# Reading a minibinder interface with RsfS, mutant by mutant

The target was RsfS, a ribosomal silencing factor from Bacteroidota. Its binding site combined the largely hydrophobic face of a β-sheet with neighbouring helical and loop residues.

Target sequence: MIKNRNFENQLIVDAVVDSMKSKKAKNIVVMDFGRMRQMVCDYFVICQAANTPQAEAIADSIIYNLRHTPGLHPIGIEGRQNAEWILLDYGSVVVHVFQEKARQFYRIEDLWADAEFTHVAETD

Starting minibinder, 67 residues: EPTVAARIFAPAIAHALSDDAEVYDAPNGWVVVHFRDTGRYWAVRTEDGEYVIEPDLTEDEVREAVR

Modelled complex:
């Protein structure tokens, strides 16, 4: 039962961030689009992987954990083959796992700079 | 209708490559990037978990690609 879209979205974002931390993702950023109109989703959650195996591990951890809590499956998974930029579409939340070169090239944070940004503290 | 991924990726391509581009939805799941400074087009969609990109098209070529 959905009680509040903002509360549910925050639970999804928190689970994604926790999964990213568990796999030692770097530079985790949450972009909140709640005040913007015409966005395809409510949140981006973005992180950086050092290499292809780590990018895949981060994406797999997110998929596994969200399946269990809060019980979600991705609507779409894109870019997994070469893992330079993996996109997981959870509807209201879209997850981006970048390798460094792709993150620097596309600069998607700059494209939607009017979003509200949260920079998540890194783990070792 | 285009996927969320295509609707994110196409503006990202436009942003990475140009200061003057427009992005619009097209038939058959395509999203088109039109670079106003060069008059060239890119078409982007997804298929089976991968991006399909038709880069550097003329107006006639993009019309055919998205058909």
């Amino acid at each position: 039962m959905i009680k509040n879209r903002n509360f549910e979205n925050q639970l999804i974002v928190d689970a994604v961030v926790d999964s990213m931390k568990s796999k030692k993702a770097k530079n985790i950023v949450v972009m909140d689009f709640g005040r913007m109109r015409q966005m395809v989703c409510d949140y981006f959650v973005i992180c950086q992987a050092a290499n292809t195996p780590q990018a895949e591990a981060i994406a797999d951890s997110i998929i596994y954990n969200l399946r269990h809590t809060p019980g979600l499956h991705p609507i779409g998974i894109e870019g997994r083959q070469n893992a330079e930029w993996i996109l997981l579409d959870y509807g209201s939340v879209v997850v981006h796992v970048f390798q460094e070169k792709a993150r620097q090239f596309y600069r998607i944070e700059d494209l939607w700079a009017d979003a509200e940004f949260t920079h998540v503290a890194e783990t070792d | 209708e285009p996927t969320v991924a295509a609707r994110i990726f196409a503006p990202a391509i436009a942003h990475a490559l140009s200061d003057d581009a427009e992005v619009y939805d097209a038939p058959n799941g395509w999203v088109v990037v039109h670079f106003r400074d060069t008059g060239r087009y890119w078409a982007v969609r997804t298929e089976d978990g991968e991006y399909v990109i038709e880069p550097d098209l003329t107006e006639d070529e993009v019309r055919e690609a998205v058909r």

The binder laid its first helix across target F44, W85, L87 and Y106, while binder residues 49–51 ran alongside target E78 and G79. All structures and effects here were computed, and none was checked by experiment. Each mutant was built on the best design so far, called the reference, and compared with it.

## 1. Y51W

Versus the starting design, Y51W was predicted to bind better. Tyrosine had rested against target E78, whereas tryptophan reached W85 and Y106, so the larger ring probably suited this aromatic patch. The mutant became the reference.

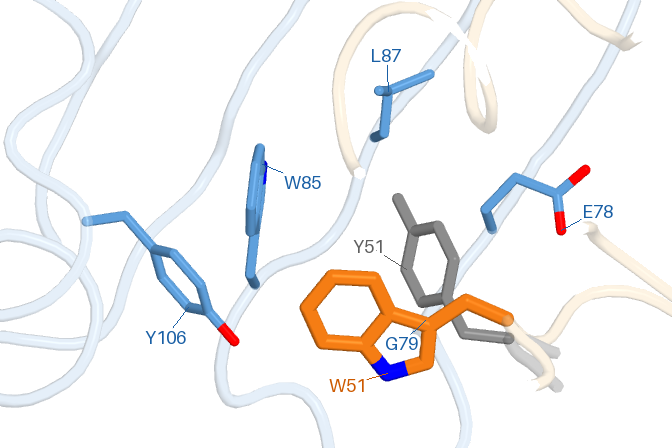
Y51W, with the old side chain gray, the new one orange, and target residues including E78, W85 and Y106 blue. Each close-up shows one of several predicted models, with close polar atoms joined by dashes; the text goes by what most predictions agree on, which may be fewer bonds.

## 2. F9P+G49A

With F9P+G49A in place, expected binding was far worse, and no reliable pose emerged. Binder F9 had contacted target W85 and L87, and binder G49 had shared a backbone hydrogen bond with target G79. Proline may have disrupted the helix, or alanine strained the loop.

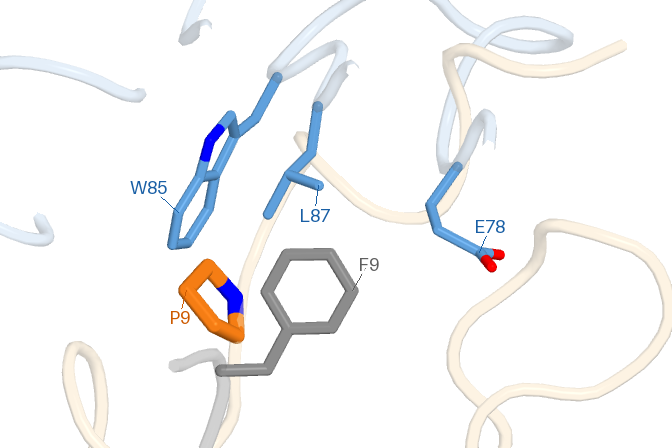
F9P overlaid on the earlier pose, near target E78, W85 and L87.

## 3. P11L+H15Q

Per the model, P11L+H15Q probably left affinity about the same. Leucine added target L111 to proline's W112 contact, and glutamine hydrogen-bonded to the backbone of target Y106 and R107. Contacts lost by binder V4, R7 and I8 may have offset those gains. The reference stayed.

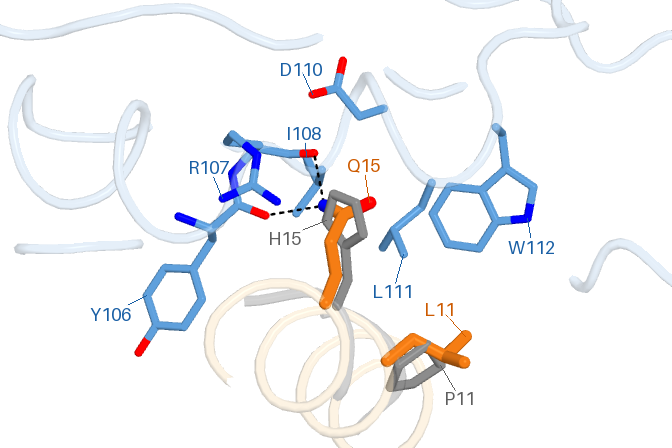
P11L+H15Q beside target Y106, R107, L111 and W112.

## 4. V4T+A5I+R7M+A12V

Against the reference, V4T+A5I+R7M+A12V was predicted to bind far worse. The original residues had together covered target V40, E78, W85, L87, D89 and Y106, but the mutant could not be placed confidently. Enlarging two interface alanines may have crowded the helix, although no replacement was isolated.

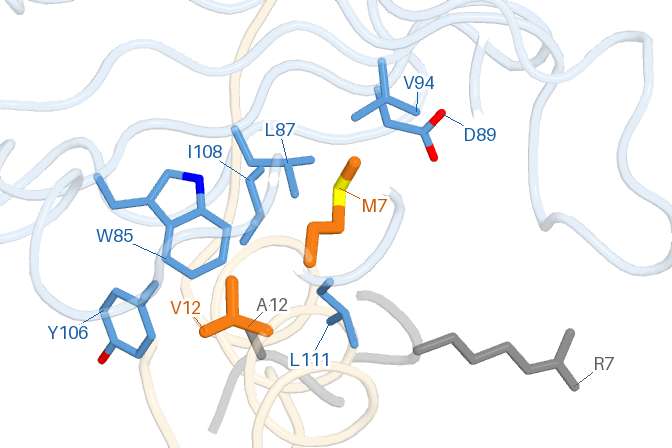
R7M+A12V overlaid on the earlier pose, near target W85, D89 and Y106.

## 5. E1M+F9L+P11L+H15Q

With E1M+F9L+P11L+H15Q, the modelled binder plausibly bound better, and all four were carried forward. Binder position 9 moved from target W85 and L87 to Y106, while binder W51 gained a hydrogen bond to the target W85 backbone. Binder L11 again touched target L111 and W112, and the glutamine again bonded to the target backbone. That pair had been neutral alone and position 1 made no lasting contact, so F9L seemed the likeliest contributor, though it was never tried separately.

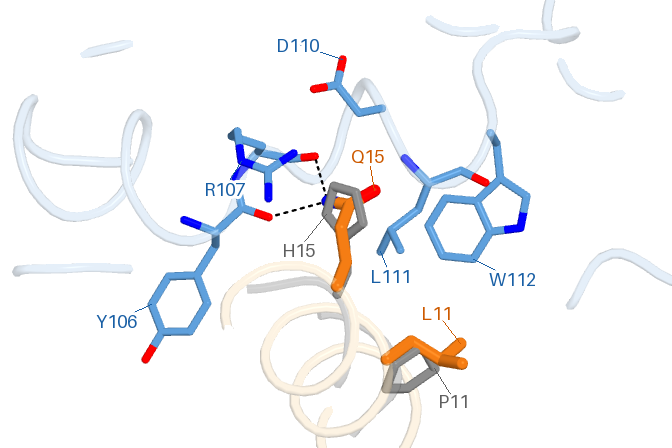
P11L+H15Q with target Y106, R107, D110, L111 and W112.

## 6. V4I+I8V+L11E+E50A

By the prediction, V4I+I8V+L11E+E50A lowered affinity. Isoleucine added target C41 and D89, but valine gave up F44 and H96, glutamate lost W112, and alanine lacked the hydrogen bonds to E78 and Q81. Thinner coverage of the target's aromatic surface was one possible cause.

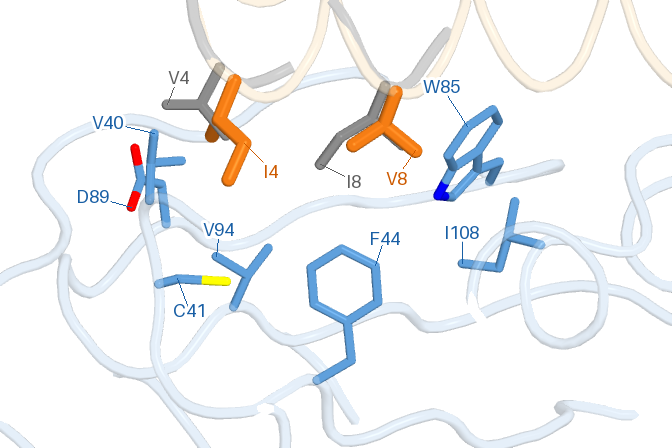
V4I+I8V near target V40, C41, F44, W85 and D89.

## 7. A12N

Versus the reference, A12N had far worse computed binding, with no dependable pose. Alanine had sat against target Y106. This lone replacement suggested a tight, nonpolar spot with little tolerance for a larger, polar amide.

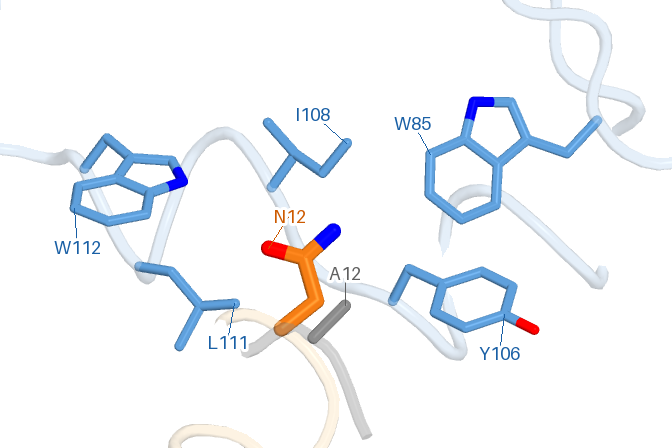
A12N among target W85, Y106, I108 and L111.

## 8. I8L+E50K

Carrying I8L+E50K, the binder was expected to bind worse. Leucine kept target F44 and W85 but exchanged H96 for I108 and W112. Lysine still touched target Q81, without the earlier hydrogen bonds to E78 and Q81. Either the altered shape or the missing bonds could have been responsible.

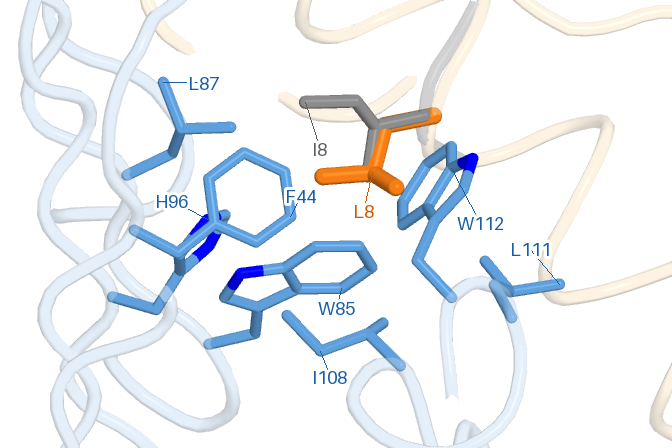
I8L amid target F44, W85, H96, I108 and W112.

## 9. Q15F+I53V

According to the model, Q15F+I53V probably reduced affinity. Phenylalanine still lay against target R107, D110 and L111, but its ring could not reproduce glutamine's hydrogen bonds, a plausible cost. Binder L11 also lost target L111. Binder I53 had only grazed target Y106, and valine found no regular partner.

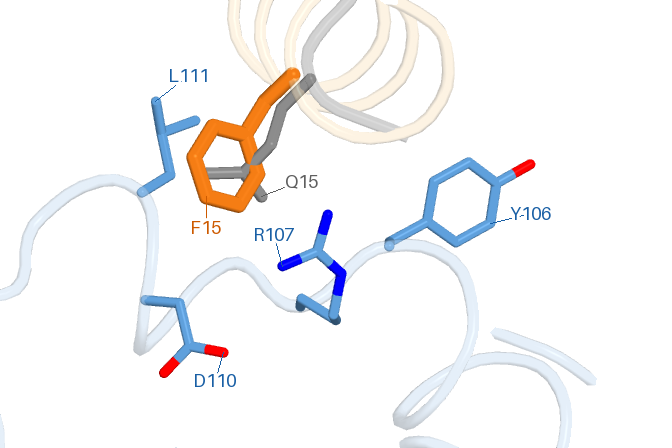
Q15F beside target Y106, R107, D110 and L111.

## 10. A5E+L11F

Compared with the reference, A5E+L11F was predicted to bind far worse, and its placement was uncertain. Alanine had fitted against target E78 and L87, where glutamate could bring both crowding and charge repulsion. Phenylalanine might also have fitted target L111 and W112 less well than leucine.

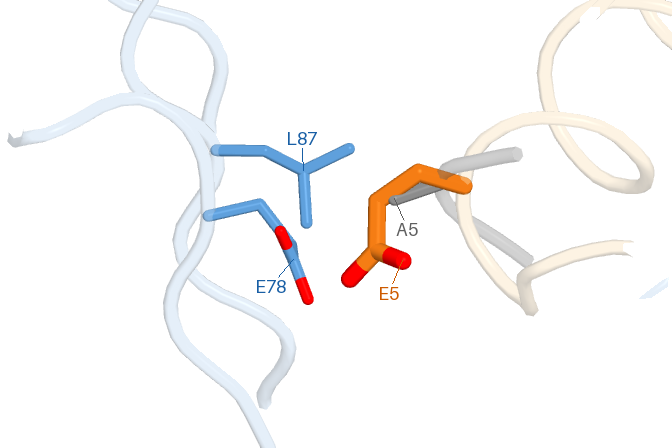
A5E next to target E78 and L87.

## 11. E50Q+W51V

With E50Q+W51V in place, modelled binding was far weaker. Tryptophan had spanned target E78, G79, W85 and L87, whereas valine scarcely reached E78. Glutamine hydrogen-bonded to target Q81 but lost the bond to E78. Removing the large ring was the likelier, though unproven, cause.

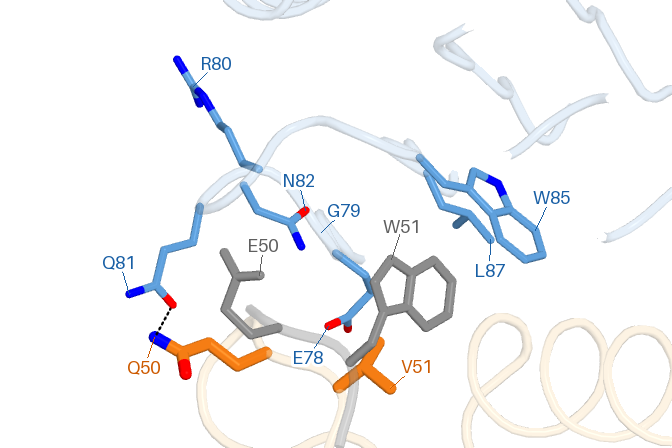
E50Q+W51V with target E78, G79, Q81, W85 and L87.

## 12. V4N+L9S

Per the model, V4N+L9S sharply lowered affinity. Asparagine kept target V40 and added a hydrogen bond to D89, while serine contacted W85 instead of Y106. Binder W51 lost its bond to the target W85 backbone. The new polar contact apparently could not compensate for removing two hydrophobic side chains.

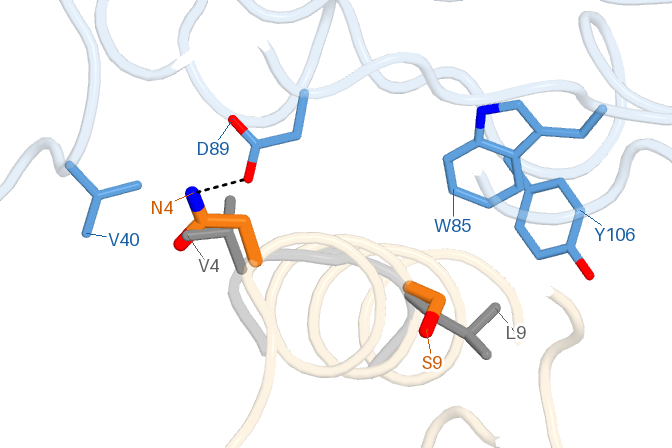
V4N+L9S near target V40, W85, D89 and Y106.

## 13. V4L+W42Y

Versus the reference, V4L+W42Y was predicted to bind better, and both replacements were kept. Leucine touched target V40 just as valine had, and binder position 42 had no persistent target contact before or after. The contacts did not explain the gain.

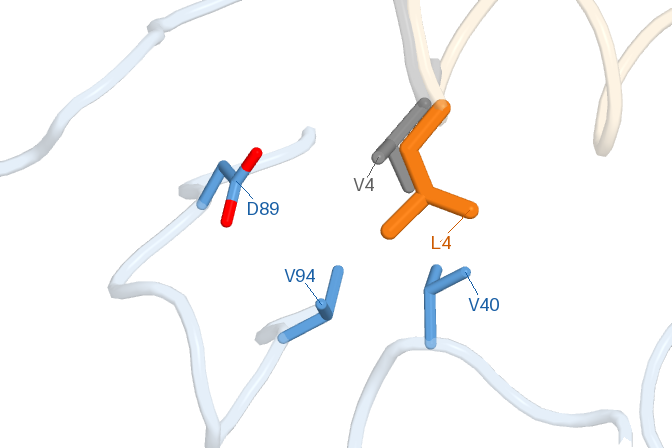
V4L beside target V40, D89 and V94.

## 14. L9V

With L9V, the binder was expected to bind far worse. Like serine earlier, valine contacted target W85 in place of Y106. Hydrophobicity alone seemed insufficient: valine was shorter than leucine or phenylalanine, and its β-branching probably suited the helix less.

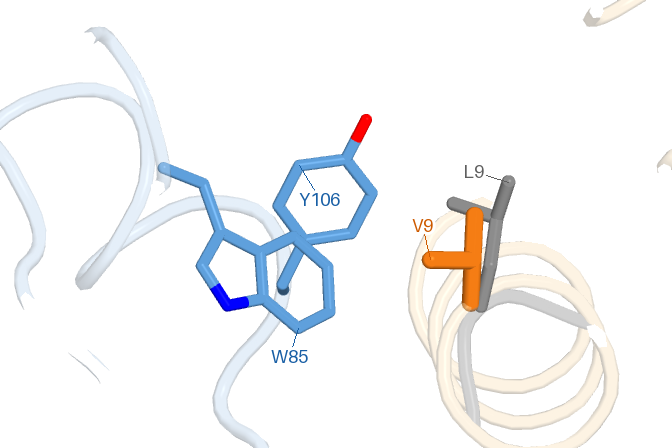
L9V with target W85 and Y106.

## 15. A12L+Q15E+A16Y+W51Q

In the model, A12L+Q15E+A16Y+W51Q greatly reduced affinity and left no trustworthy pose. It enlarged the alanines facing target Y106 and F105, removed glutamine's side-chain hydrogen-bond donor, and took the tryptophan off target W85 and L87. Any of these could have contributed.

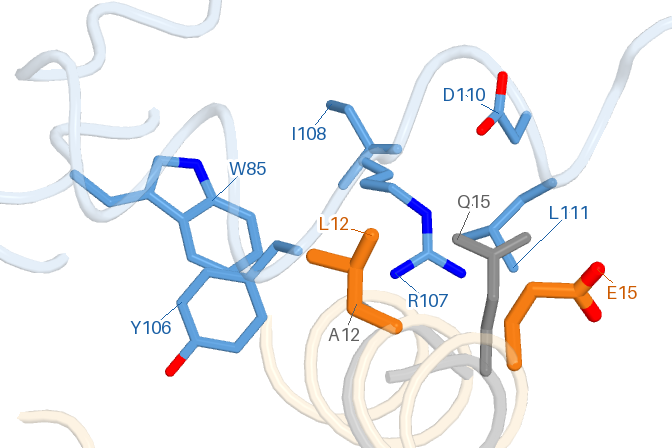
A12L+Q15E overlaid on the earlier pose, near target W85, Y106, R107 and D110.

## 16. I53F

Against the reference, I53F was computed to bind worse. Isoleucine had merely brushed target Y106, and phenylalanine made no consistent contact, so the interface offered little explanation.

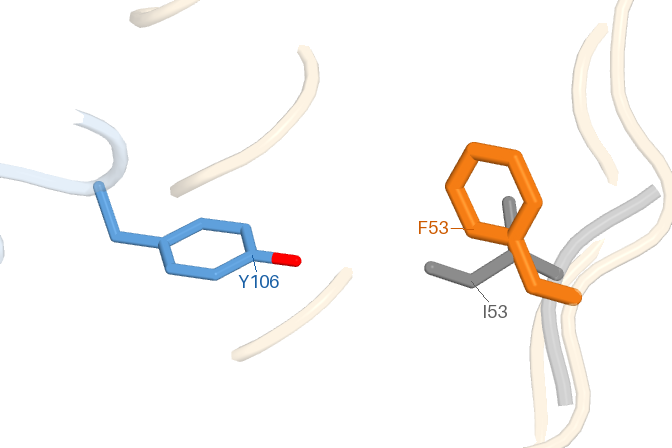
I53F shown with target Y106.

## 17. A12H+E50H

With A12H+E50H in place, predicted binding was far worse, without a convincing pose. Binder E50 had hydrogen-bonded to target E78 and Q81, so its replacement may have mattered. Histidine also replaced the alanine against target Y106, and the result echoed every other enlargement there.

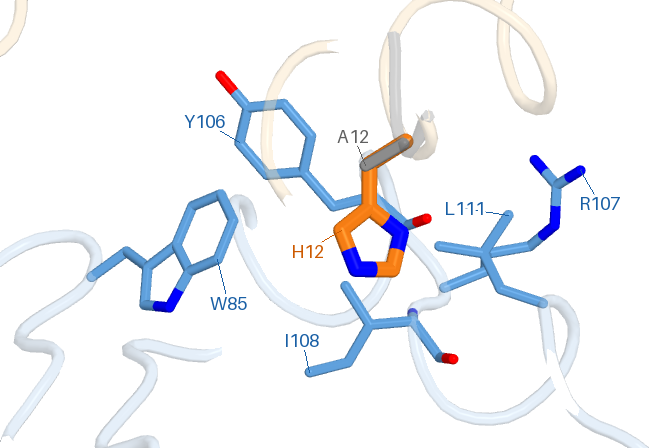
A12H overlaid on the earlier pose, near target W85, Y106 and I108.

## 18. L4V+Q15K+Y42W+W51Y

By the prediction, L4V+Q15K+Y42W+W51Y cut affinity steeply. Valine touched target D89 instead of V40, and lysine kept L111 but lost the bonds to Y106 and R107. Tyrosine retained the bond to target W85 but missed L87, while binder position 42 still had no steady partner. Undoing two earlier improvements probably added to any cost from lysine.

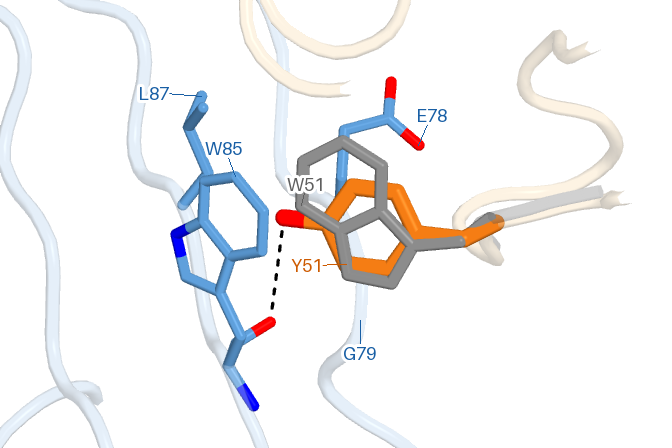
W51Y beside target E78, G79, W85 and L87.

## 19. Q15Y+A16L+T46K+E50L

Versus the reference, Q15Y+A16L+T46K+E50L was predicted to bind far worse, and the pose shifted. Binder position 15 left target Y106 and R107 for M36, W112 and D114, and position 16 moved from target F105 to L111. Binder positions 46 and 50 let go of target E78, and binder I8 lost target W85 and H96. The new contacts apparently made poor substitutes.

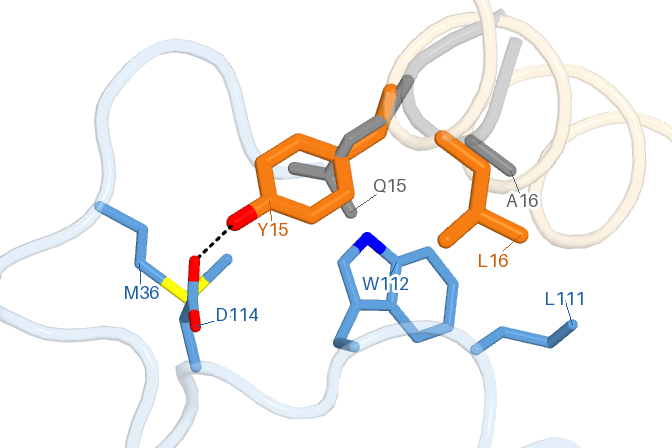
Q15Y+A16L near target M36, L111, W112 and D114, with the old binder overlaid on the new pose.

## The final design and what RsfS wants

The best design was mutant 13, which carried E1M+V4L+F9L+P11L+H15Q+W42Y+Y51W. It was predicted to bind far better than the start, with a confidently modelled interface.

Final sequence: MPTLAARILALAIAQALSDDAEVYDAPNGWVVVHFRDTGRYYAVRTEDGEWVIEPDLTEDEVREAVR

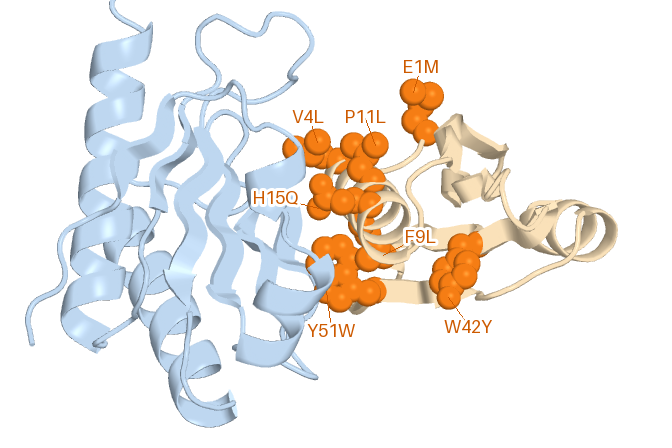
The final complex, with the target pale blue, the binder pale orange and side chains differing from the start as orange spheres.

The predictions favored a binder helix with carefully sized hydrophobic residues: L4 on target V40, I8 on target F44, W85 and H96, L9 on target Y106, and L11 on target L111 and W112. Alanine appeared to suit binder positions 5, 12 and 16, although only position 12 was tested alone. Binder Q15 supplied an amide for bonding to the backbone of target Y106 and R107.

Beside the helix, they favored tryptophan at binder position 51, covering target W85 and L87, with binder G49 and E50 hydrogen-bonded along target E78–Q81. They disfavored enlarging binder position 12, shortening position 9 below leucine, and putting phenylalanine at 53. Combined replacements also argued, less directly, against an acid facing target E78 from position 5, a smaller residue at 51, and sacrificing the hydrogen bonds at 15 or 50.